Designing a minibinder against the Toxocara canis aspartyl protease inhibitor

How does a small protein take hold of a surface where oily side chains lie among charges, amides and exposed backbone? It has to cover the hydrophobic parts while offering any polar group it buries a substitute for water. That is the problem posed by our target, the aspartyl protease inhibitor of Toxocara canis. Every structure and binding effect we discuss is a computed prediction, and none is a measurement.

Here is the target, which may be one domain of the protein: MHLKKHEGFLKPGLQDGNKLYLGDILIRNLTKNDELLKKAYDEQVSEYNEKLKGVNELVRKGEKAVNVPQPPLIPKYCRDYDTTEFLFDGCVVLNSKVYVNGTEKRHLSPEEVDQMRKFINDTIDFLDYQNRIYQKGSGLEAALAIAAVQQPERPKISC

And here is our starting binder, 63 residues forming an opening loop and two helices: MIFFFSLPELPGEIRDAWEEFQSAAKEILESGNSEDSEERLENYFRIYMPHMNWFEQQILLRR

Modelled complex:
């Protein structure tokens, strides 16, 4: 049984009341101010998901995608931590650890850490290239060029 | 307490939008533009690209 299903965004910790986690590692207790920021973030995520669902409904009906929402910024108390999760078939990589079904299975080997570092850098280059095209135009030609940008090669991570 | 996705991660709908966007682009390039394929390309472009801009900013903030 999975502990909790994601709704499309990382919840930035907090499973047992007022505690901040990075994966399964307890970092610290949230302050009262942190709890207010978390509540606001959770509400913003809920609003984002509802709006995105509405946009997808428009597209399903053959209508124009309008009012596409932007994801909320993560709370301040998460900024000093690398909370990025990478989904691969069969597992999730977070903070140099491999998780299967929400349970830590192992640490990455030094070679796999290097693979992840390369993948992250390639992902940044990929996004930057797509965004540079997007800044120059948003018509059919730009869209086709963006769709053709080579995706990063998956890192060799054993799940 | 275990997260399957961390920031910046994409909702499944955004991954689906990328796949639909690529599919529409491939269809146009291989079989020629149609009203349907162009509409699909534009719609998923409007969904996909703002999220990629956001995603890049999140990754850069955490490096």
């Amino acid at each position: 049984m999975h502990l909790k299903k994601h709704e499309g965004f990382l919840k930035p910790g907090l499973q047992d009341g007022n505690k901040l986690y990075l994966g399964d590692i307890l970092i610290r207790n949230l302050t009262k101010n942190d709890e207010l920021l978390k509540k606001a973030y959770d509400e913003q995520v809920s609003e984002y998901n509802e709006k995105l669902k509405g946009v997808n409904e428009l597209v399903r009906k053959g209508e124009k995608a309008v009012n596409v929402p932007q994801p909320p910024l993560i709370p301040k108390y998460c900024r000093d931590y690398d909370t990025t999760e990478f989904l691969f078939d069969g597992c999730v990589v977070l903070n140099s650890k491999v998780y299967v079904n929400g349970t830590e299975k192992r640490h990455l080997s030094p070679e796999e850490v290097d693979q992840m570092r390369k993948f992250i850098n390639d992902t940044i280059d990929f996004l930057d290239y797509q965004n540079r095209i997007y800044q120059k135009g948003s018509g059919l030609e730009a869209a086709l060029a963006i769709a053709a940008v080579q995706q990063p090669e998956r890192p060799k991570i054993s799940c | 307490m275990i997260f399957f996705f961390s920031l910046p991660e994409l909702p499944g709908e955004i991954r689906d939008a990328w796949e639909e966007f690529q599919s529409a682009a491939k269809e146009i390039l291989e079989s020629g533009n149609s009203e349907d394929s162009e509409e699909r390309l534009e719609n998923y472009f409007r969904i996909y690209m703002p999220h990629m801009n956001w995603f890049e900013q999140q990754i850069l903030l955490r490096r």

Each trial makes one swap in the binder and compares it with the current lead, the best design so far.

We begin with p.Phe4Asn, in the opening loop, where the phenylalanine only grazes the target's Leu87. The binder is predicted to end up binding worse. Asparagine grazes the same leucine, and the pose shifts. So faint a contact explains little, though the ring may help organize the loop.

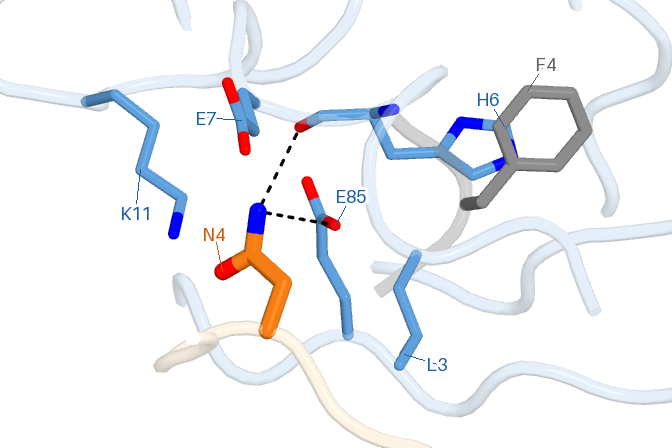
The p.Phe4Asn swap near target His6, Glu7 and Glu85, with the old binder laid onto the new pose, the old side chain gray, the new one orange and target residues blue. Throughout, dashed lines are the polar contacts of just the one model drawn; the text goes by what most predictions agree on, which may be fewer bonds.

In the second helix, p.Arg46Tyr replaces an arginine lying against target Lys64 and Ala65, despite the lysine's like charge. On this prediction, the swap would weaken binding. Tyrosine turns to target Tyr134, the pose moves, and binder Asn43 loses contacts with target Val59 and Glu63. Removing a repulsion apparently fails to pay for disturbing that edge.

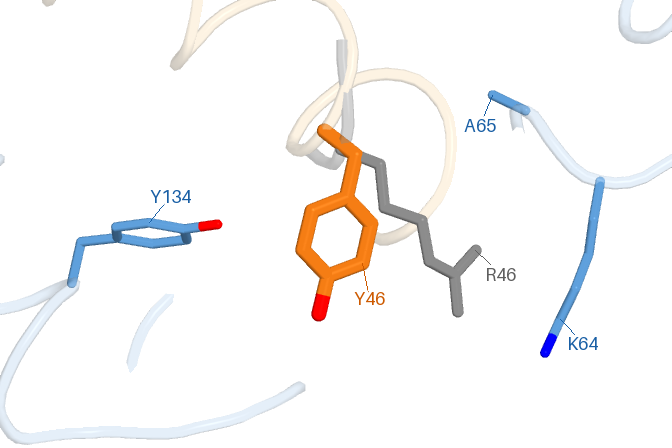
The p.Arg46Tyr swap with target Lys64, Ala65 and Tyr134.

Near the start of that helix, p.Glu38Asp shortens a side chain resting on target Leu140. In the calculation, this variant falls far below the current lead. No reliable pose emerges, so we cannot trace the cause to any contact.

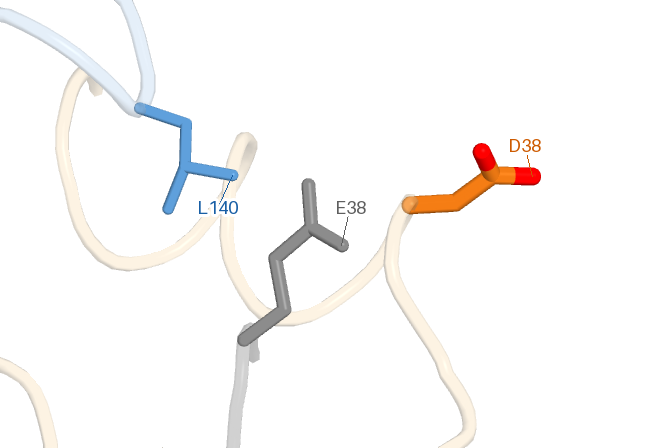
The p.Glu38Asp variant laid onto the earlier design's pose, beside target Leu140.

In the first helix, p.Gln22Asn shortens an amide that brushes target Ala147 and Gln151. The modelled association is disfavored relative to the current lead. Asparagine brushes only Gln151, and although new contacts appear elsewhere, binder Asn43 and Tyr48 lose packing. The cost may be indirect.

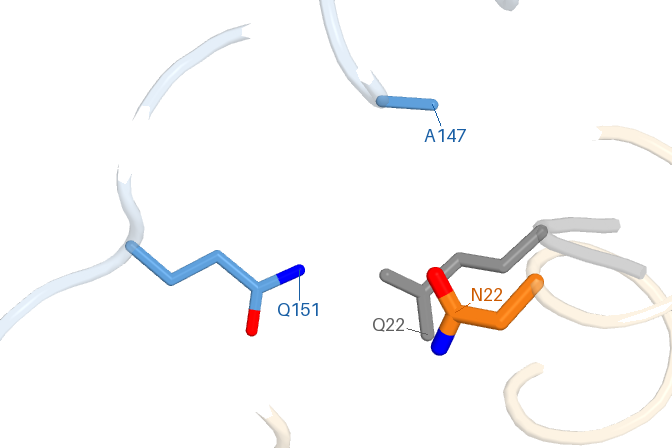
The p.Gln22Asn swap with target Ala147 and Gln151.

Also in the first helix, p.Ile14Leu changes a residue that sits against target Leu52. The binder comes out with poorer predicted binding. Leucine hardly reaches Leu52, the pose shifts, and binder Pro11 leaves target Tyr48. The two side chains are isomers, so shape probably matters here along with hydrophobicity.

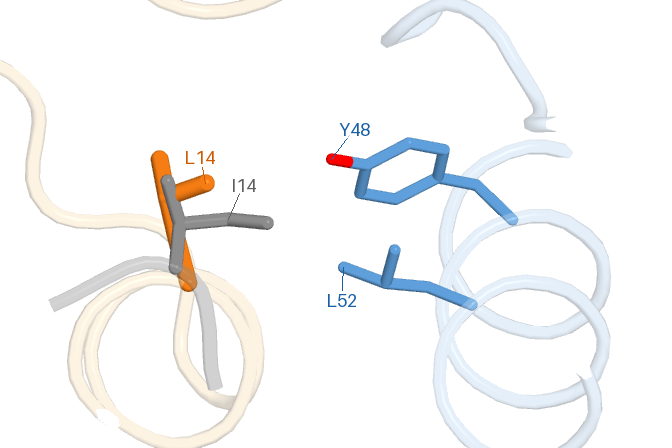
The p.Ile14Leu swap with target Tyr48 and Leu52.

Now take p.Glu56Ser, in the second helix. The glutamate lies on target Leu127 and Asp128, close to the latter's negative charge, and hydrogen-bonds to the Asp128 backbone and to Asn131. This swap would make binding weaker, the prediction says. Serine keeps only the Leu127 contact, in a shifted pose. A long side chain with a polar tip seems worth the repulsion.

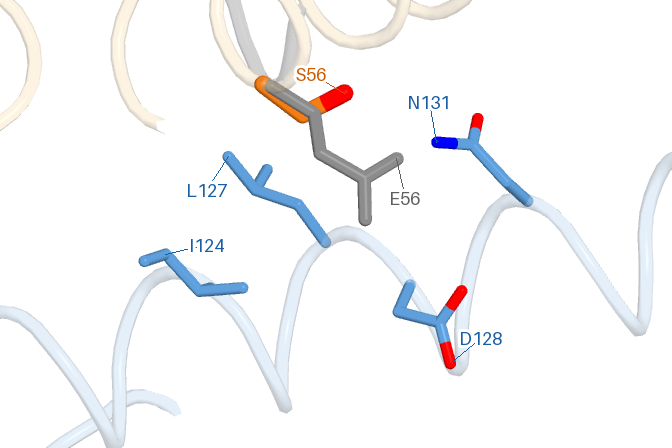
The p.Glu56Ser swap with target Leu127, Asp128 and Asn131.

With p.Glu39Asp, in the same helix, we shorten a residue skimming target Gly62 and Glu63. Its computed standing roughly matches the current lead, and we keep the glutamate. Aspartate makes no lasting contact, suggesting a peripheral position. Notice that binder Glu38 also lets go of target Leu140 here, so that contact looks dispensable.

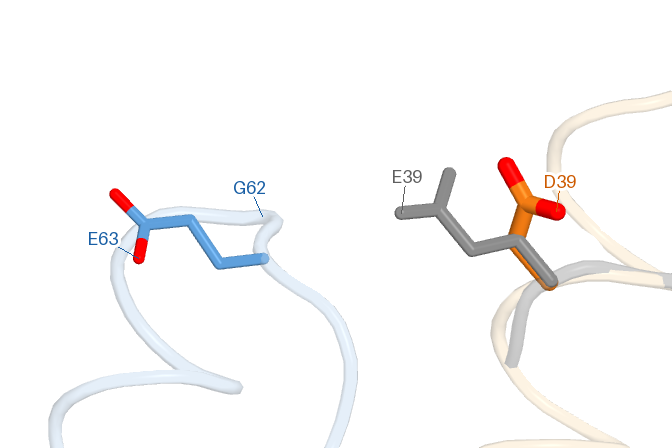
The p.Glu39Asp swap with target Gly62 and Glu63.

Further along, p.Trp54Tyr replaces an indole that covers target Gln70 and Pro71 and hydrogen-bonds to the Pro71 backbone. For this binder, predicted association is less favorable than for the current lead. Tyrosine slides along to Pro71, Pro72 and Leu73, bonding to the Pro72 backbone instead. The broader ring and its NH probably fit this proline-rich loop better.

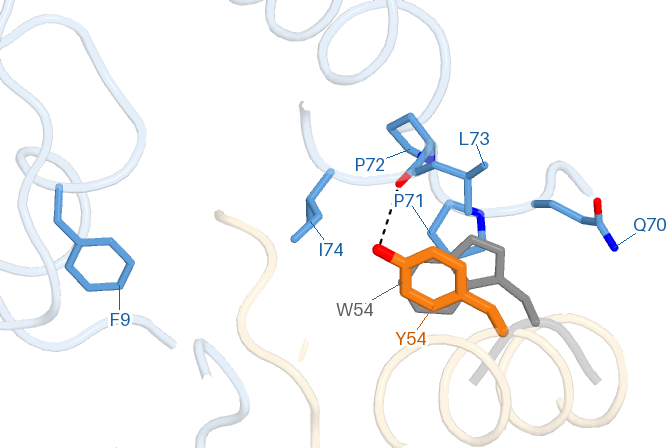
The p.Trp54Tyr swap with target Gln70, Pro71, Pro72 and Leu73.

Back in the opening loop, p.Phe3Leu changes a residue with no consistent target contact. The binder is expected to bind about as well as before, so the phenylalanine stays. Leucine finds target Phe119 as the pose shifts, but a new contact need not bring a net gain.

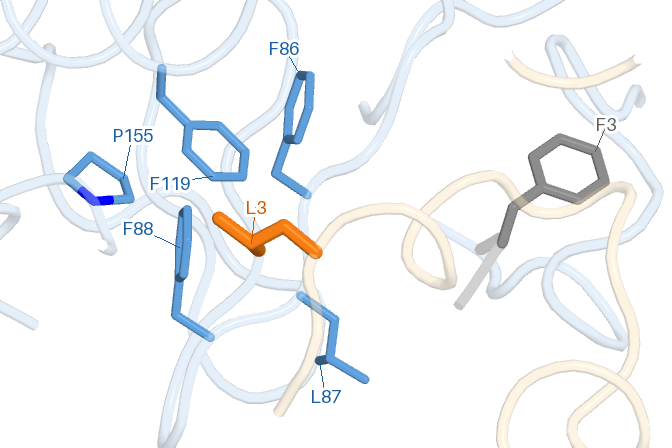
The p.Phe3Leu swap near target Phe86, Phe88 and Phe119, with the old binder laid onto the new pose.

Then p.Ile14Gly removes the side chain that meets target Leu52. On this prediction, binding would be much weaker. Glycine holds no steady contact, the pose shifts, and binder Ile28 and Leu41 come off target Leu144. Glycine both vacates the space and tends to loosen helices, which may be why it fares worse than leucine.

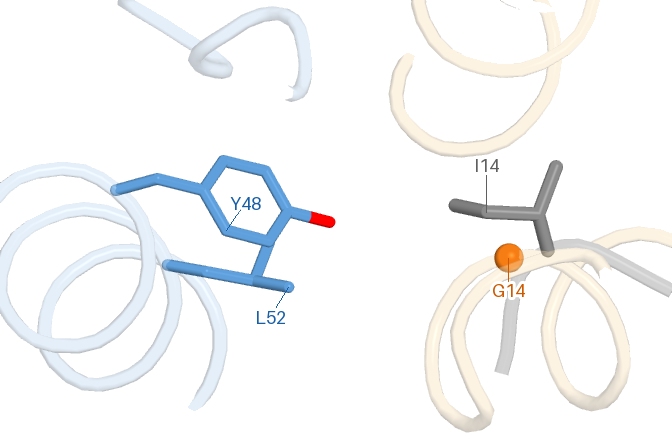
The p.Ile14Gly swap with target Tyr48 and Leu52.

Next, p.Glu56Met alters the glutamate that spans target Leu127, Asp128 and Asn131. The variant underperforms the current lead by a wide computed margin. It yields no trustworthy pose, so any explanation is tentative. Still, methionine offers length without a polar tip, serine offers polarity without length, and this position may need both.

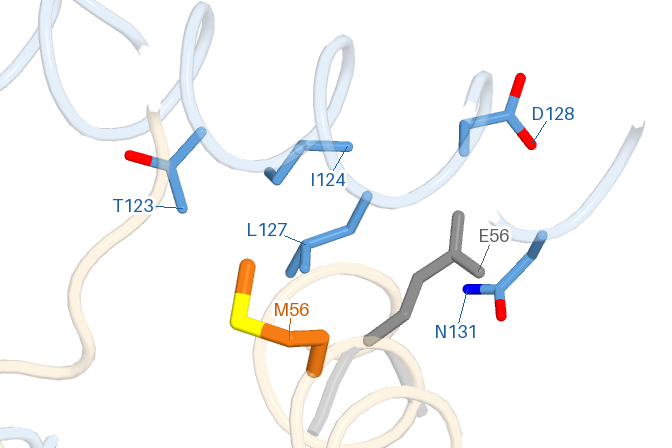
The p.Glu56Met variant laid onto the earlier design's pose, beside target Leu127, Asp128 and Asn131.

With p.Phe4Tyr we add a hydroxyl to the loop ring that grazes target Leu87. The predicted association is strongly disfavored against the current lead. Tyrosine just brushes target Glu85, the pose changes, and binder Tyr48 loses its packing and hydrogen bond with target Gln130. Both replacements here add polarity, which may unsettle the loop, but local contacts do not explain so large a loss.

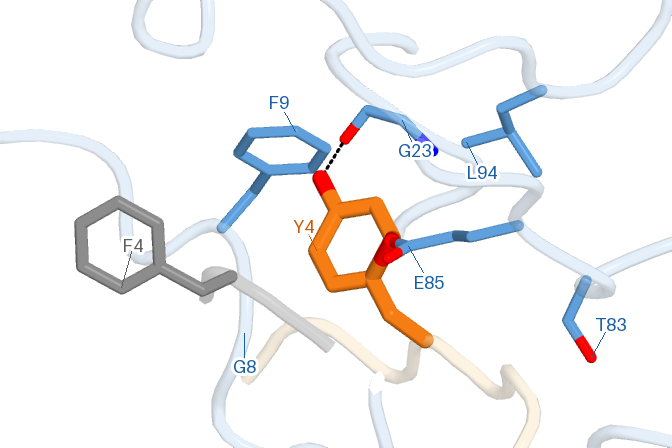
The p.Phe4Tyr swap near target Phe9, Thr83 and Glu85, with the old binder laid onto the new pose.

In the same loop, p.Pro8Ser replaces a proline resting on target Thr84. The binder ends up binding better in the prediction, and becomes the current lead. Serine lies against target Glu85 and hydrogen-bonds to it. Besides its hydroxyl, it brings a backbone NH that proline lacks, which could help beside the target's strand.

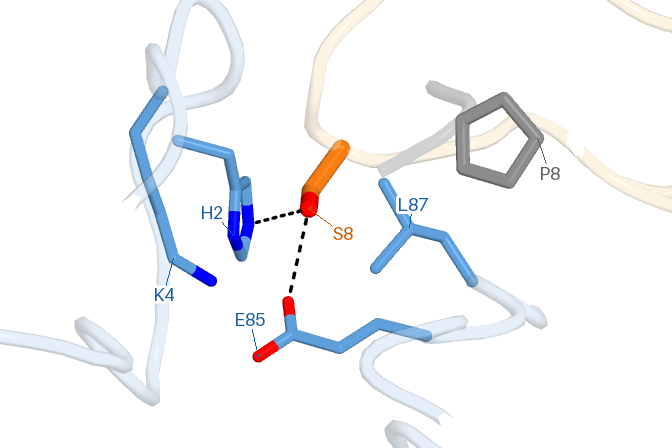
The p.Pro8Ser swap near target Glu85 and Leu87, with the old binder laid onto the new pose.

With Ser8 in place, p.Ala25Val enlarges a first-helix residue in light contact with target Leu144 and Ala147. The swap is predicted to weaken binding. Valine settles on Ala147, but binder Trp18 loses that same residue, and binder Ile14 leaves target Leu52. The extra bulk may wedge the helix out of position.

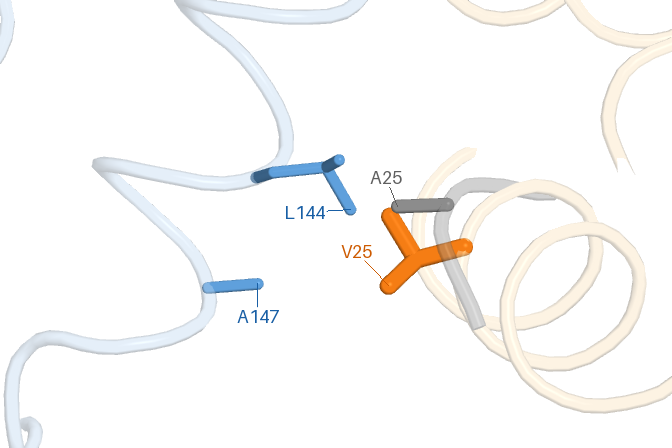
The p.Ala25Val swap with target Leu144 and Ala147.

Late in the second helix, p.Gln58Arg changes a glutamine that scarcely meets target Leu73. By the calculation, it outperforms the current lead and takes its place. Arginine lies along target Leu73 and Ile74 and hydrogen-bonds to both the backbone and side chain of target Thr83, while binder Arg62 gives up its own bond to that threonine. The long stem probably suits the oily pair while delivering a hydrogen-bond donor beyond them.

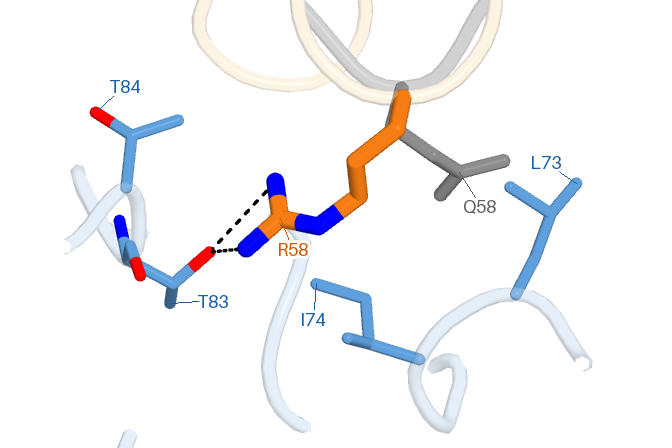
The p.Gln58Arg swap with target Leu73, Ile74 and Thr83.

On that background comes p.Ser8Val. The serine now touches target Phe9, Glu85 and Leu87, with both a side-chain and a backbone-to-backbone hydrogen bond to Glu85. The modelled association is on par with the current lead, so serine stays. Valine has no hydroxyl but keeps the backbone bond and the packing on Glu85 and Leu87. The earlier gain therefore probably owes more to replacing proline than to adding a hydroxyl.

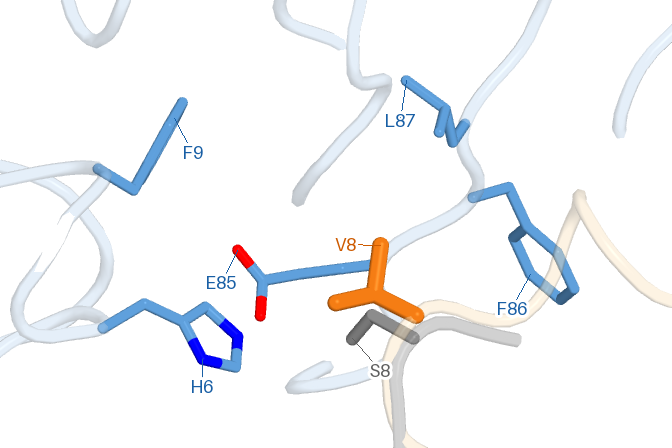
The p.Ser8Val swap with target Phe9, Glu85 and Leu87.

In the second helix, p.Ile59Val trims a side chain nestled against target Ile120, Thr123 and Ile124. Predicted binding ends up far worse. Valine reaches only Ile120, and distant contacts slip too, including binder Trp18 on target Ala147. One carbon apparently separates filling this patch from leaving a gap.

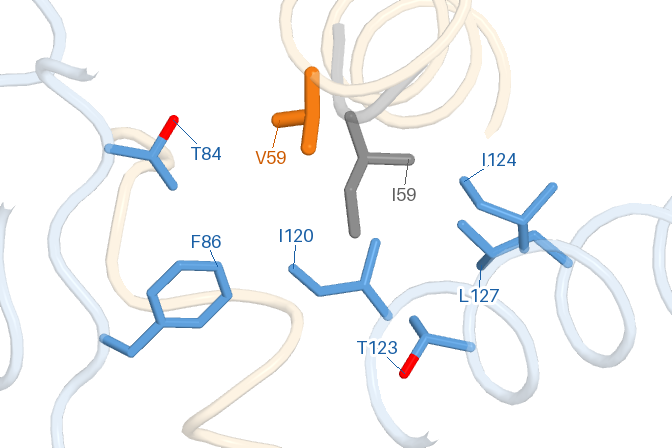
The p.Ile59Val swap with target Ile120, Thr123 and Ile124.

The best design overall carries p.Pro8Ser and p.Gln58Arg. It is predicted to bind far better than the starting binder, and its interface is modelled with confidence.

Its sequence is: MIFFFSLSELPGEIRDAWEEFQSAAKEILESGNSEDSEERLENYFRIYMPHMNWFEQRILLRR

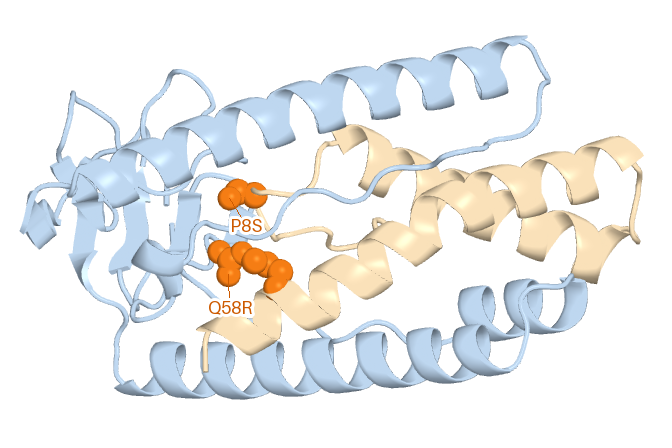
The final complex, with the target pale blue, the binder pale orange and the side chains that differ from the start as orange spheres.

So what does this target want? The predictions favor closely fitted hydrophobic side chains: binder Ile14 on target Leu52, Ile59 on target Ile120, Thr123 and Ile124, and Trp54 across the proline-rich loop. Binder Phe21, Phe45 and Met49 also cover the target's helices, though no trial tests them. Position 4 does best as phenylalanine, which in the final model meets target Phe119, Gln151 and Pro152.

At the polar spots, the predictions favor a free backbone NH at binder position 8 to pair with target Glu85, an arginine at 58 to reach target Thr83, and a glutamate at 56 to reach target Asn131. They disfavor proline at 8, polar groups at 4, extra bulk at 25, and shorter side chains at 14, 22, 38 and 59. They also caution against replacing Arg46 or Glu56 merely because each sits near a like charge on the target.